User: I'm trying to understand one surface of ribosomal RNA small subunit methyltransferase J, from unclassified Gammaproteobacteria, and what makes a nanobody suit it. What does the binder cover? These are the two chains, numbered sequentially from the first residue shown.
Target: MNINFLSKKMLHRLREASLRNELIARAMGALPKERPYIVDATAGLGRDSLILAALGFEITMLERSPILHTELQKALKAAKKILPDTTARLRLIHADAIDWLKALPNDQHPDIIYLDPLFPESKKSASVNKEMVMLRNLLGKEHDHADLFETAMTCAKLRVVVKRSRLASNIVERAANFSLTGKSCRFDIYLVPILKRH
Starting nanobody: QVQLQESGGGLVQAGGSLRLSCAASGTIFDFLASGWYRQAPGKERELVAGIYRGGETNYADSVKGRFTISRDNAKNTVYLQMNSLKPEDTAVYYCAVRVPRPGGFRPSKLYWGQGTQVTVSS

Structure prediction before any mutation:
Amino acid sequence: MNINFLSKKMLHRLREASLRNELIARAMGALPKERPYIVDATAGLGRDSLILAALGFEITMLERSPILHTELQKALKAAKKILPDTTARLRLIHADAIDWLKALPNDQHPDIIYLDPLFPESKKSASVNKEMVMLRNLLGKEHDHADLFETAMTCAKLRVVVKRSRLASNIVERAANFSLTGKSCRFDIYLVPILKRH
Amino acid sequence: QVQLQESGGGLVQAGGSLRLSCAASGTIFDFLASGWYRQAPGKERELVAGIYRGGETNYADSVKGRFTISRDNAKNTVYLQMNSLKPEDTAVYYCAVRVPRPGGFRPSKLYWGQGTQVTVSS
Repeated sequence: MNINFLSKKMLHRLREASLRNELIARAMGALPKERPYIVDATAGLGRDSLILAALGFEITMLERSPILHTELQKALKAAKKILPDTTARLRLIHADAIDWLKALPNDQHPDIIYLDPLFPESKKSASVNKEMVMLRNLLGKEHDHADLFETAMTCAKLRVVVKRSRLASNIVERAANFSLTGKSCRFDIYLVPILKRH
Repeated sequence: QVQLQESGGGLVQAGGSLRLSCAASGTIFDFLASGWYRQAPGKERELVAGIYRGGETNYADSVKGRFTISRDNAKNTVYLQMNSLKPEDTAVYYCAVRVPRPGGFRPSKLYWGQGTQVTVSS
């Protein structure tokens, strides 16, 4: 699997990106001049974090797959030459998100935790090929999505943002405070109290 | 560095109204979020109302419909309008704000006021 942050399509998207036209930036509660600190708990291919970093957010990307982490690391190194300001706002950590978040001191818990879990909503194909099975195993600890969500709600200081396909069910049996719906995806926003109990 | 000053507390009869103000001073002008908490003697501090920069609000169930949080960005001030007050609303009310800290992959910082006493008599 090869990750390319410098494709013609990606560079065009980064040049055109704005706080108003990128739905993910609106989901983070984008401010004209100020940016909350984000942890992307499921970095995957890193595209969402790259867009956010281009818009001025600082992001810690967590990726537990050794293969995806290695490819992300290579992609970030190559992108640093062309996108030095954007990549300076990205930090990549090889870690399981639940373990990493639980080990954080409270004063380091992020403002926003972003979740984009791999959810194959329709499992109707009889002939799942080898690459699909490998991709799910590579990314799939899908059975802990509820644990990841609960951990995120415990750690985030302002909100948990969950990316879903447009018509997917909620990640858990808890209604989002609100949602932002685009053409192909939506972002479910879970607000946390702005003040942690002592 | 941010300093918060609450005002508007005091003694009021049940059914009355108070307006709490929280004025922020220092080097900040934009909060990611702000809010009010309260603590009665022997009880844990609880959320009363919060307001996020985008305008979203959050209220404790016990105050919905009676309390309104608002902010005035020009004055760096957060307000809590408290109507139909009950003796159960008696507490110290604390203002809090969450301020971004750019650079260093750092979360926003939380600032608390010193608190203002609200006492509701029957």

Advisor: It covers a mixed surface. One part is greasy, formed by the target's Leu158 and the stretch from Leu191 to Leu195. Another is a strand edge around Glu58 and Arg91, where the binder's Phe105 settles. Between and beside them lie the loops holding Leu31, Glu34 and Pro36, and His109 to Asp111. All three CDRs take part. The structures are modelled, and each effect on binding comes from a structure prediction model's judgement of the interface, not from an experiment.

User: Start with CDR3. What happens with Pro107 to Tyr?

Advisor: In the starting design, which is the first reference, Pro107 lies against the target's Tyr37, Gln108, His109, Pro110 and Lys157. With tyrosine there, predicted binding is greatly reduced, so the reference stays. The model does not settle on a placement for Tyr107, so its contacts can't be read. Tyrosine is much larger than proline, and the likely problem is fitting it into the same space.

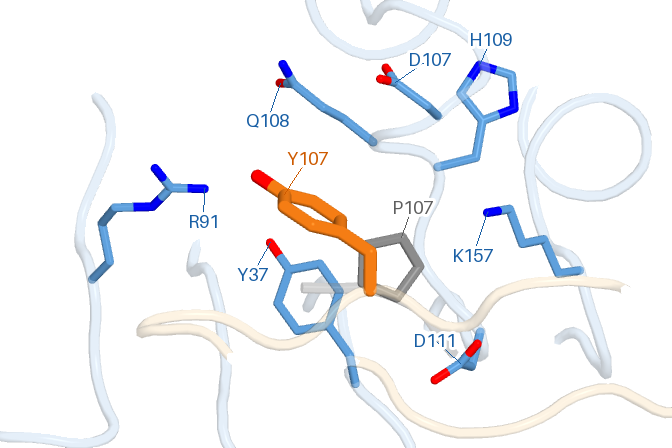
Pro107 (gray) to Tyr (orange) in the binder, with target residues including Tyr37, His109 and Lys157 in blue. Dashes in these pictures mark polar contacts in a single prediction; the text follows the consensus of the predictions, so the two can differ.

User: Next, three substitutions together: Ala33 to Ile in CDR1, and Arg98 to Gln and Ser108 to Met in CDR3.

Advisor: Ala33 touches the target's Ile194. Arg98 lies along Lys157 and Leu158, close to the lysine's like charge, and its side chain hydrogen-bonds to the backbone of Ile194. Ser108 hydrogen-bonds to Asp111 through both backbone and side chain. The triple variant is a far poorer predicted binder and is not kept. None of the three new residues has a dependable modelled position. Methionine can't replace serine's polar side-chain bond, which may contribute, but the trial can't divide the blame.

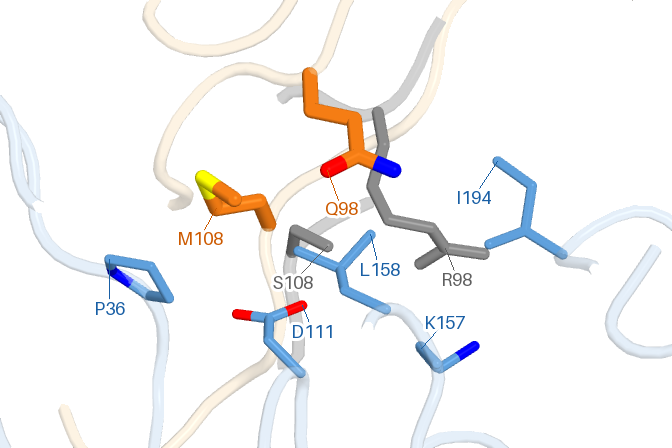
Arg98 to Gln and Ser108 to Met in the binder, near the target's Asp111, Lys157, Leu158 and Ile194.

User: Back to position 107, still on the starting design: Pro107 to Leu?

Advisor: The proline's neighbors are the same five target residues, from Tyr37 to Lys157. Leucine keeps the greasy character, yet this variant is also a much poorer predicted binder. The reference is unchanged. Leu107 has no reliable placement either, so the contacts don't explain the loss. At most, one can infer that being hydrophobic is not enough here.

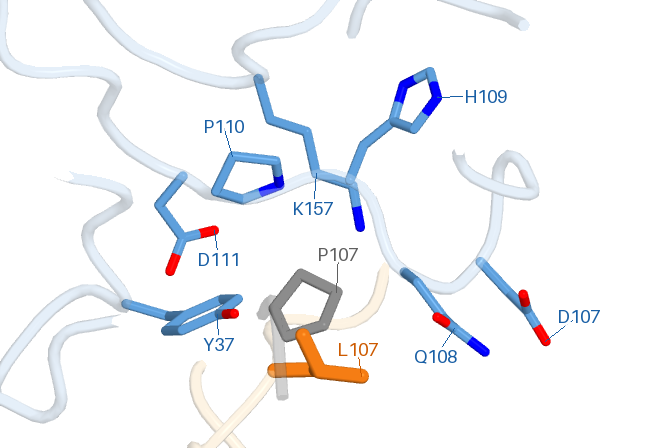
Pro107 to Leu in the binder, beside the target's Tyr37, Gln108, His109 and Pro110.

User: And a charged residue there, Pro107 to Arg?

Advisor: This swaps the compact ring that sits among Tyr37, His109 and Lys157 for a long, positive chain. Predicted binding again falls heavily, and the substitution is dropped. This time the new contacts are visible: Arg107's side chain hydrogen-bonds to the backbone of the target's Asn106 and Asp107, and touches Asp107, His109, Pro110 and Lys157. It also brings positive charge close to Lys157, a plausible cost. Elsewhere, the binder's Tyr52 loses its contact with Leu158.

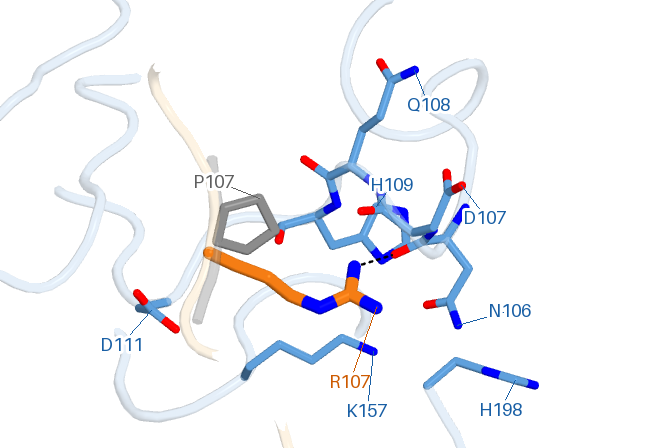
Pro107 to Arg in the binder, near the target's Asn106, Asp107, His109 and Lys157.

User: What about the neighbor, Ser108 to Arg? Asp111 is negative, after all.

Advisor: Ser108 already bonds to Asp111 through its backbone and its side chain. Opposite charge might look attractive, but the arginine variant is a far poorer predicted binder, and the reference holds. Arg108 can't be placed with confidence, so no salt bridge can be claimed. Arginine is far larger than serine, and that bulk probably disturbs a close fit.

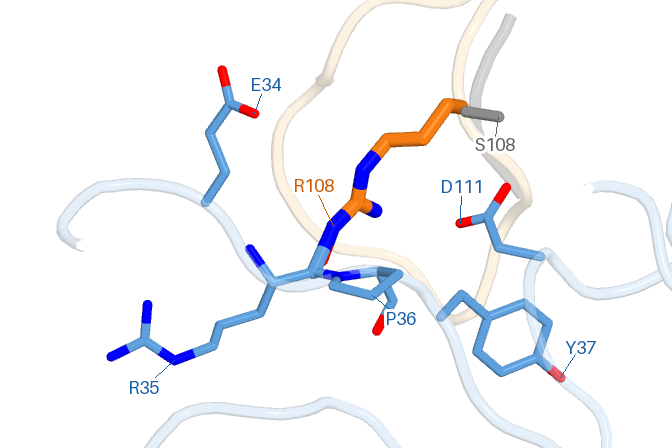
Ser108 to Arg in the binder, near the target's Glu34, Pro36, Tyr37 and Asp111.

User: Turn to CDR2, then: Asn58 to Leu?

Advisor: Asn58 makes no steady contact with the target, though the greasy stretch around Leu191 is nearby. The leucine variant is a better predicted binder and becomes the new reference. Leu58 now rests on the target's Leu191 and Pro193, and the binder's Arg98 gains contact with Ile194, while Pro107 loses Lys157. The likely reason is simple: a hydrophobic side chain suits hydrophobic neighbors better than a polar one.

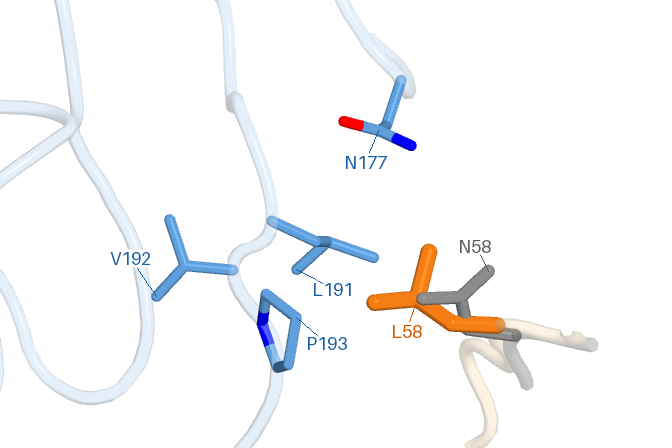
Asn58 to Leu in the binder, near the target's Leu191, Val192 and Pro193.

User: With Leu58 in place, try Leu32 to Glu in CDR1, Arg53 to Trp in CDR2 and Arg106 to Met in CDR3.

Advisor: In this reference, Leu32 touches the target's Glu34, Pro36 and Leu158. Arg53 touches Leu31 and forms a salt bridge with Glu34. Arg106 only grazes Tyr37, Glu58 and Asp111. Together the substitutions give a poorer predicted binder, so none is carried forward. Glu32 keeps greasy neighbors but comes near Asp111, a like charge that may count against it. Trp53 lies on Leu31 and Pro32, Met106 grazes only Tyr37, and the binder's Gly103 loses its backbone bond to Glu58. The share of each change is unknown.

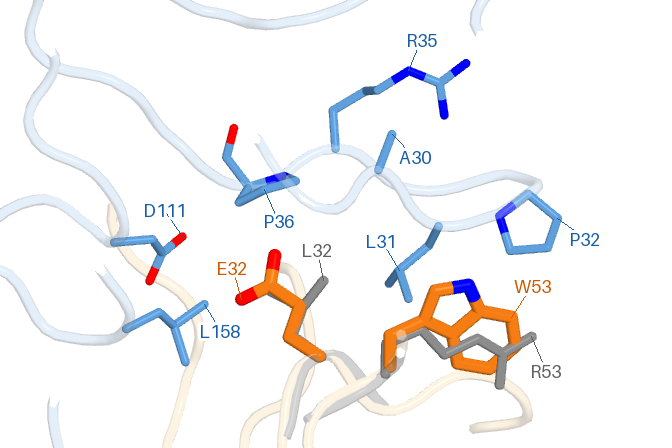
Leu32 to Glu and Arg53 to Trp in the binder, near the target's Leu31, Pro32, Pro36 and Asp111.

User: Another set of three: Leu32 to Met, Phe105 to Met and Leu110 to Asn.

Advisor: Leu32 has the contacts just described. Phe105, in CDR3, is surrounded by the target's Tyr37, Glu58, Ile59, Arg89, Leu90 and Arg91, with a backbone hydrogen bond to Glu58. Leu110 touches Leu195. Predicted binding is greatly reduced, and the reference stands. Met105 keeps only Tyr37, Leu90 and Arg91, and the backbone bonds to Glu58 from residues 103, 104 and 105 all disappear. Met32 loses Glu34, and Asn110 has only faint contact with Ile194 and Leu195. Losing the aromatic ring at 105 is a reasonable suspect, but not an isolated one.

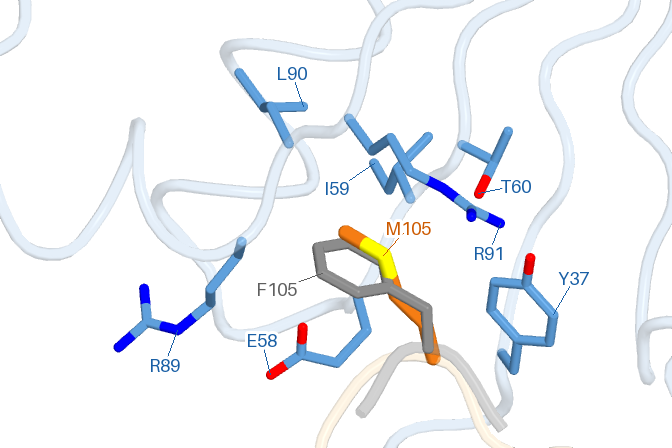
Phe105 to Met in the binder, near the target's Tyr37, Glu58, Leu90 and Arg91.

User: How about Tyr52 to Phe, Arg106 to Ala and Leu110 to Ile?

Advisor: Tyr52, in CDR2, touches the target's Leu158, Leu191 and Ile194, and its side chain hydrogen-bonds to the backbone of Val192. Arg106 makes only light contact, and Leu110 meets Leu195. This variant is a poorer predicted binder and is set aside. Phe52 keeps Leu158 and Leu191 but loses Ile194 and the hydrogen bond, as expected without tyrosine's hydroxyl. That may be part of the cost. Ala106 still brushes Tyr37 and Glu58, Ile110 moves to Ile194, and Gly103's bond to Glu58 is gone.

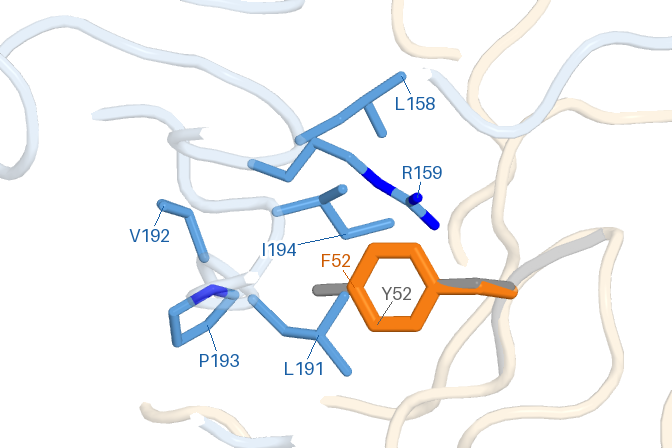
Tyr52 to Phe in the binder, near the target's Leu158, Leu191, Val192 and Ile194.

User: Now a single change in CDR3, Gly104 to Tyr.

Advisor: Gly104 has no side chain to offer; it contributes a backbone hydrogen bond to the target's Glu58. With tyrosine, predicted binding is essentially unchanged, and the reference keeps its glycine. Tyr104 lies against Glu58, but the backbone bonds from 103 and 104 are lost, as are Arg53's contact with Leu31 and Arg98's with Ile194. The added side-chain contact perhaps offsets those losses.

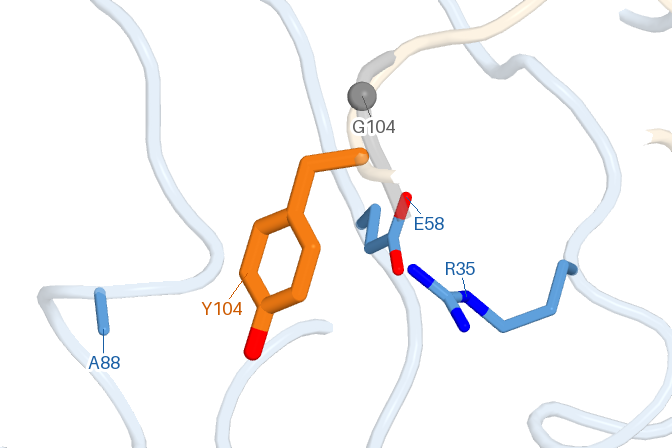
Gly104 to Tyr in the binder, near the target's Arg35, Glu58 and Ala88.

User: And Ala33 to Phe, Phe105 to His and Pro107 to His, all at once?

Advisor: Ala33 sits on Ile194, Phe105 fills its place around Glu58 to Arg91, and Pro107 touches Tyr37 and residues 108 to 110. The combination is a far poorer predicted binder, leaving the reference as it was. The model gives no trustworthy position for any of the three new residues. Histidine is more polar than phenylalanine and may suit position 105 less well, but the effects can't be separated.

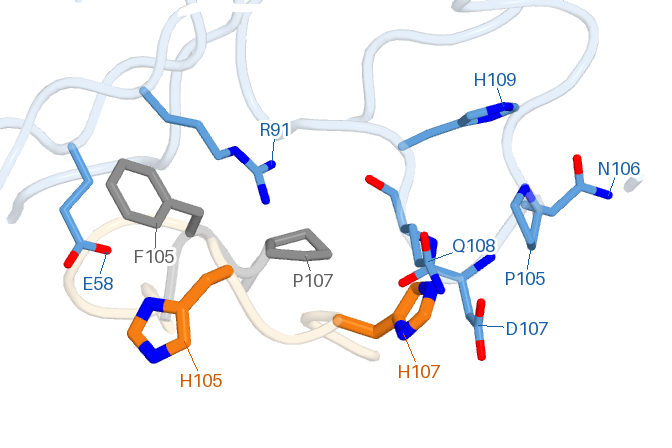
Phe105 to His and Pro107 to His, the variant laid onto the earlier design's pose, near the target's Glu58, Arg91, Gln108 and His109.

User: Arg53 has that salt bridge with Glu34. What if it is cut back to Ala?

Advisor: The substitution gives up the salt bridge and most of a side chain that also touches Leu31. Even so, the alanine variant is a better predicted binder, and Ala53 joins Leu58 in the reference. Ala53 still touches Leu31, as does the binder's Asp30 now. Arg98's bond to the Ile194 backbone and Leu110's contact with Leu195 are lost. The contacts don't fully account for the gain; a small residue may simply fit better beside Leu31.

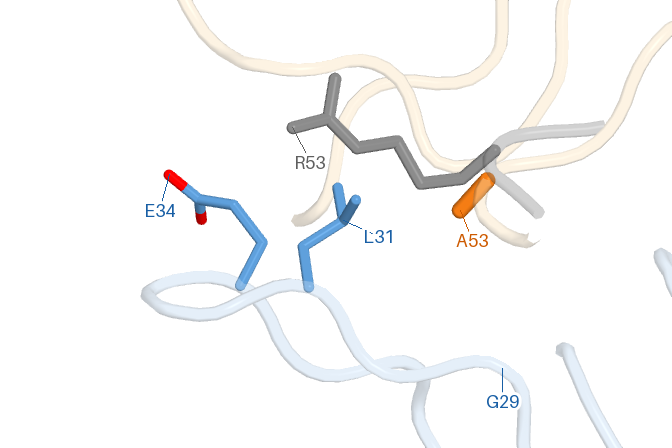
Arg53 to Ala in the binder, near the target's Gly29, Leu31 and Glu34.

User: Does a small polar residue do the same job there, Ala53 to Ser?

Advisor: Ala53 has just its contact with Leu31. Serine leaves predicted binding unchanged, so alanine remains in the reference. Ser53 keeps Leu31 and adds a side-chain hydrogen bond to the backbone of the target's Gly29. That extra bond brings no visible gain, perhaps because serine and alanine are so close in size.

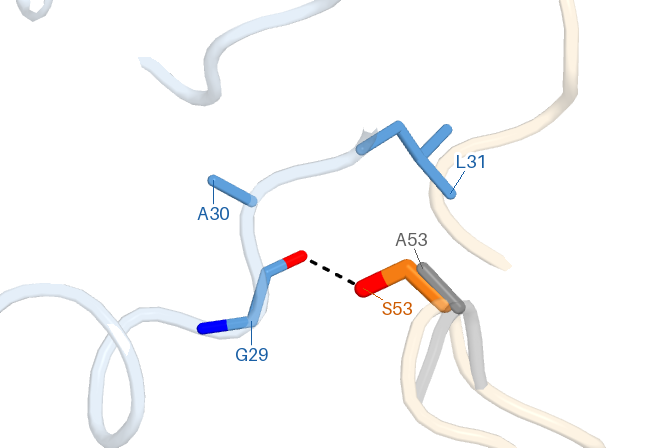
Ala53 to Ser in the binder, near the target's Gly29, Ala30 and Leu31.

User: Position 107 once more, with a neutral polar residue: Pro107 to Gln?

Advisor: In the current reference, Pro107 touches Gln108, His109 and Pro110. The glutamine variant is a poorer predicted binder, and proline stays. Gln107's side chain hydrogen-bonds to the backbone of the target's Asn106, Asp107 and His109, and touches Asp107 and Lys157, while Gly103 loses its bond to Glu58. New hydrogen bonds evidently don't make up for the proline in the prediction. Like the other replacements tried here, glutamine is larger than proline, which may be the shared difficulty.

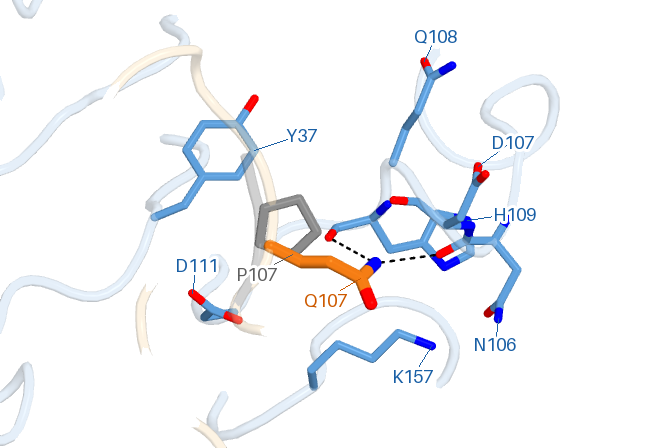
Pro107 to Gln in the binder, near the target's Asn106, Asp107, His109 and Lys157.

User: What about Phe31 to Ile and Ala33 to Thr in CDR1, with Leu110 to Ala in CDR3?

Advisor: Phe31 only grazes the target's Leu31, while Ala33 and Leu110 both touch Ile194. The triple variant is a better predicted binder, and all three substitutions enter the reference. Thr33 reaches Leu158 as well as Ile194, probably because it is slightly larger than alanine. Ile31 still just grazes Leu31, and Ala110 keeps a faint touch on Ile194. In the framework, Arg45 gains Leu195 and Trp112 gains Ile194; Asp30's contact with Leu31 and Gly103's bond to Glu58 are lost. Which substitution helps most is not known.

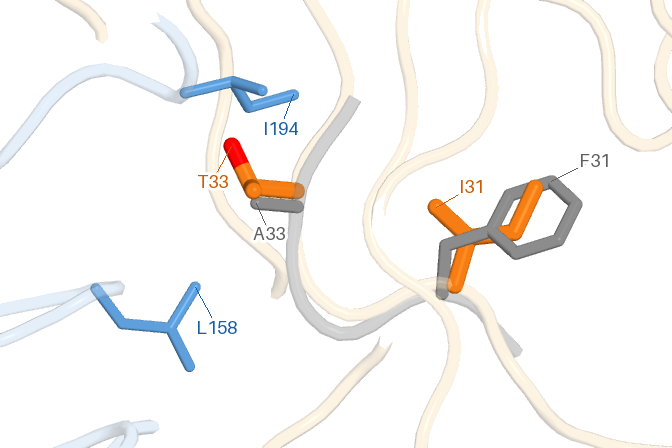
Phe31 to Ile and Ala33 to Thr in the binder, near the target's Leu158 and Ile194.

User: On that reference, Ala96 to Arg, at the start of CDR3?

Advisor: Ala96 is a small residue resting on Ile194. With arginine, predicted binding is greatly reduced, and the reference keeps its alanine. Arg96's side chain hydrogen-bonds to the backbone of the target's His198, but the binder's Tyr37 and Arg45 both lose contact with Leu195. A large, charged side chain is probably a poor match for this greasy patch.

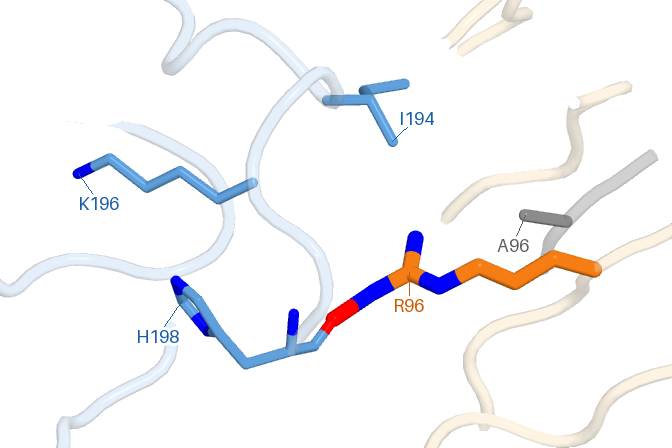
Ala96 to Arg in the binder, near the target's Ile194, Lys196 and His198.

User: So which design is left standing, and how does it compare with the start?

Advisor: It is the reference carrying Ile31, Thr33, Ala53, Leu58 and Ala110, a far better predicted binder than the starting design, with a confidently modelled interface. Whether it binds in reality is unknown.
Final nanobody: QVQLQESGGGLVQAGGSLRLSCAASGTIFDILTSGWYRQAPGKERELVAGIYAGGETLYADSVKGRFTISRDNAKNTVYLQMNSLKPEDTAVYYCAVRVPRPGGFRPSKAYWGQGTQVTVSS

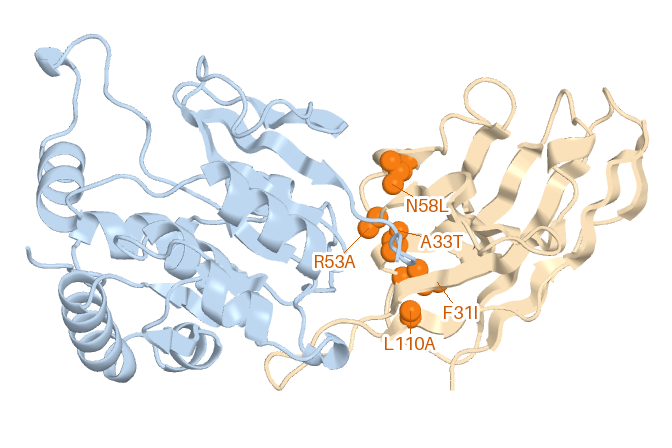
The whole final complex, target in pale blue and nanobody in pale orange, with the side chains that differ from the start as orange spheres.

User: What, then, does this target want from a binder?

Advisor: The predictions favor matching each part of the surface separately. Against the greasy stretch from Leu191 to Leu195, they favor a hydrophobic residue at 58, where leucine helps on its own, and a small one at 96, where arginine costs a great deal. Tyrosine at 52 looks worth keeping for both its ring and its hydrogen bond, though phenylalanine was only tried in company. Small residues at 33 and 110 belong to a successful combination, so their separate value is unproven.

Beside the target's Leu31, position 53 favors alanine or serine over arginine, even at the price of a salt bridge. At the strand edge, Phe105 has the broadest contacts, and both combinations that replace it do much worse, which hints at a need for its aromatic ring without proving it. Position 104 tolerates tyrosine but gains nothing from it.

Near His109 and Asp111, keep Pro107 and Ser108. Tyrosine, leucine, arginine and glutamine each reduce predicted binding at 107, as does arginine at 108. What to avoid, then, is bulk at these two tight positions, charge against the greasy patch, and the assumption that an added hydrogen bond or salt bridge must improve the prediction.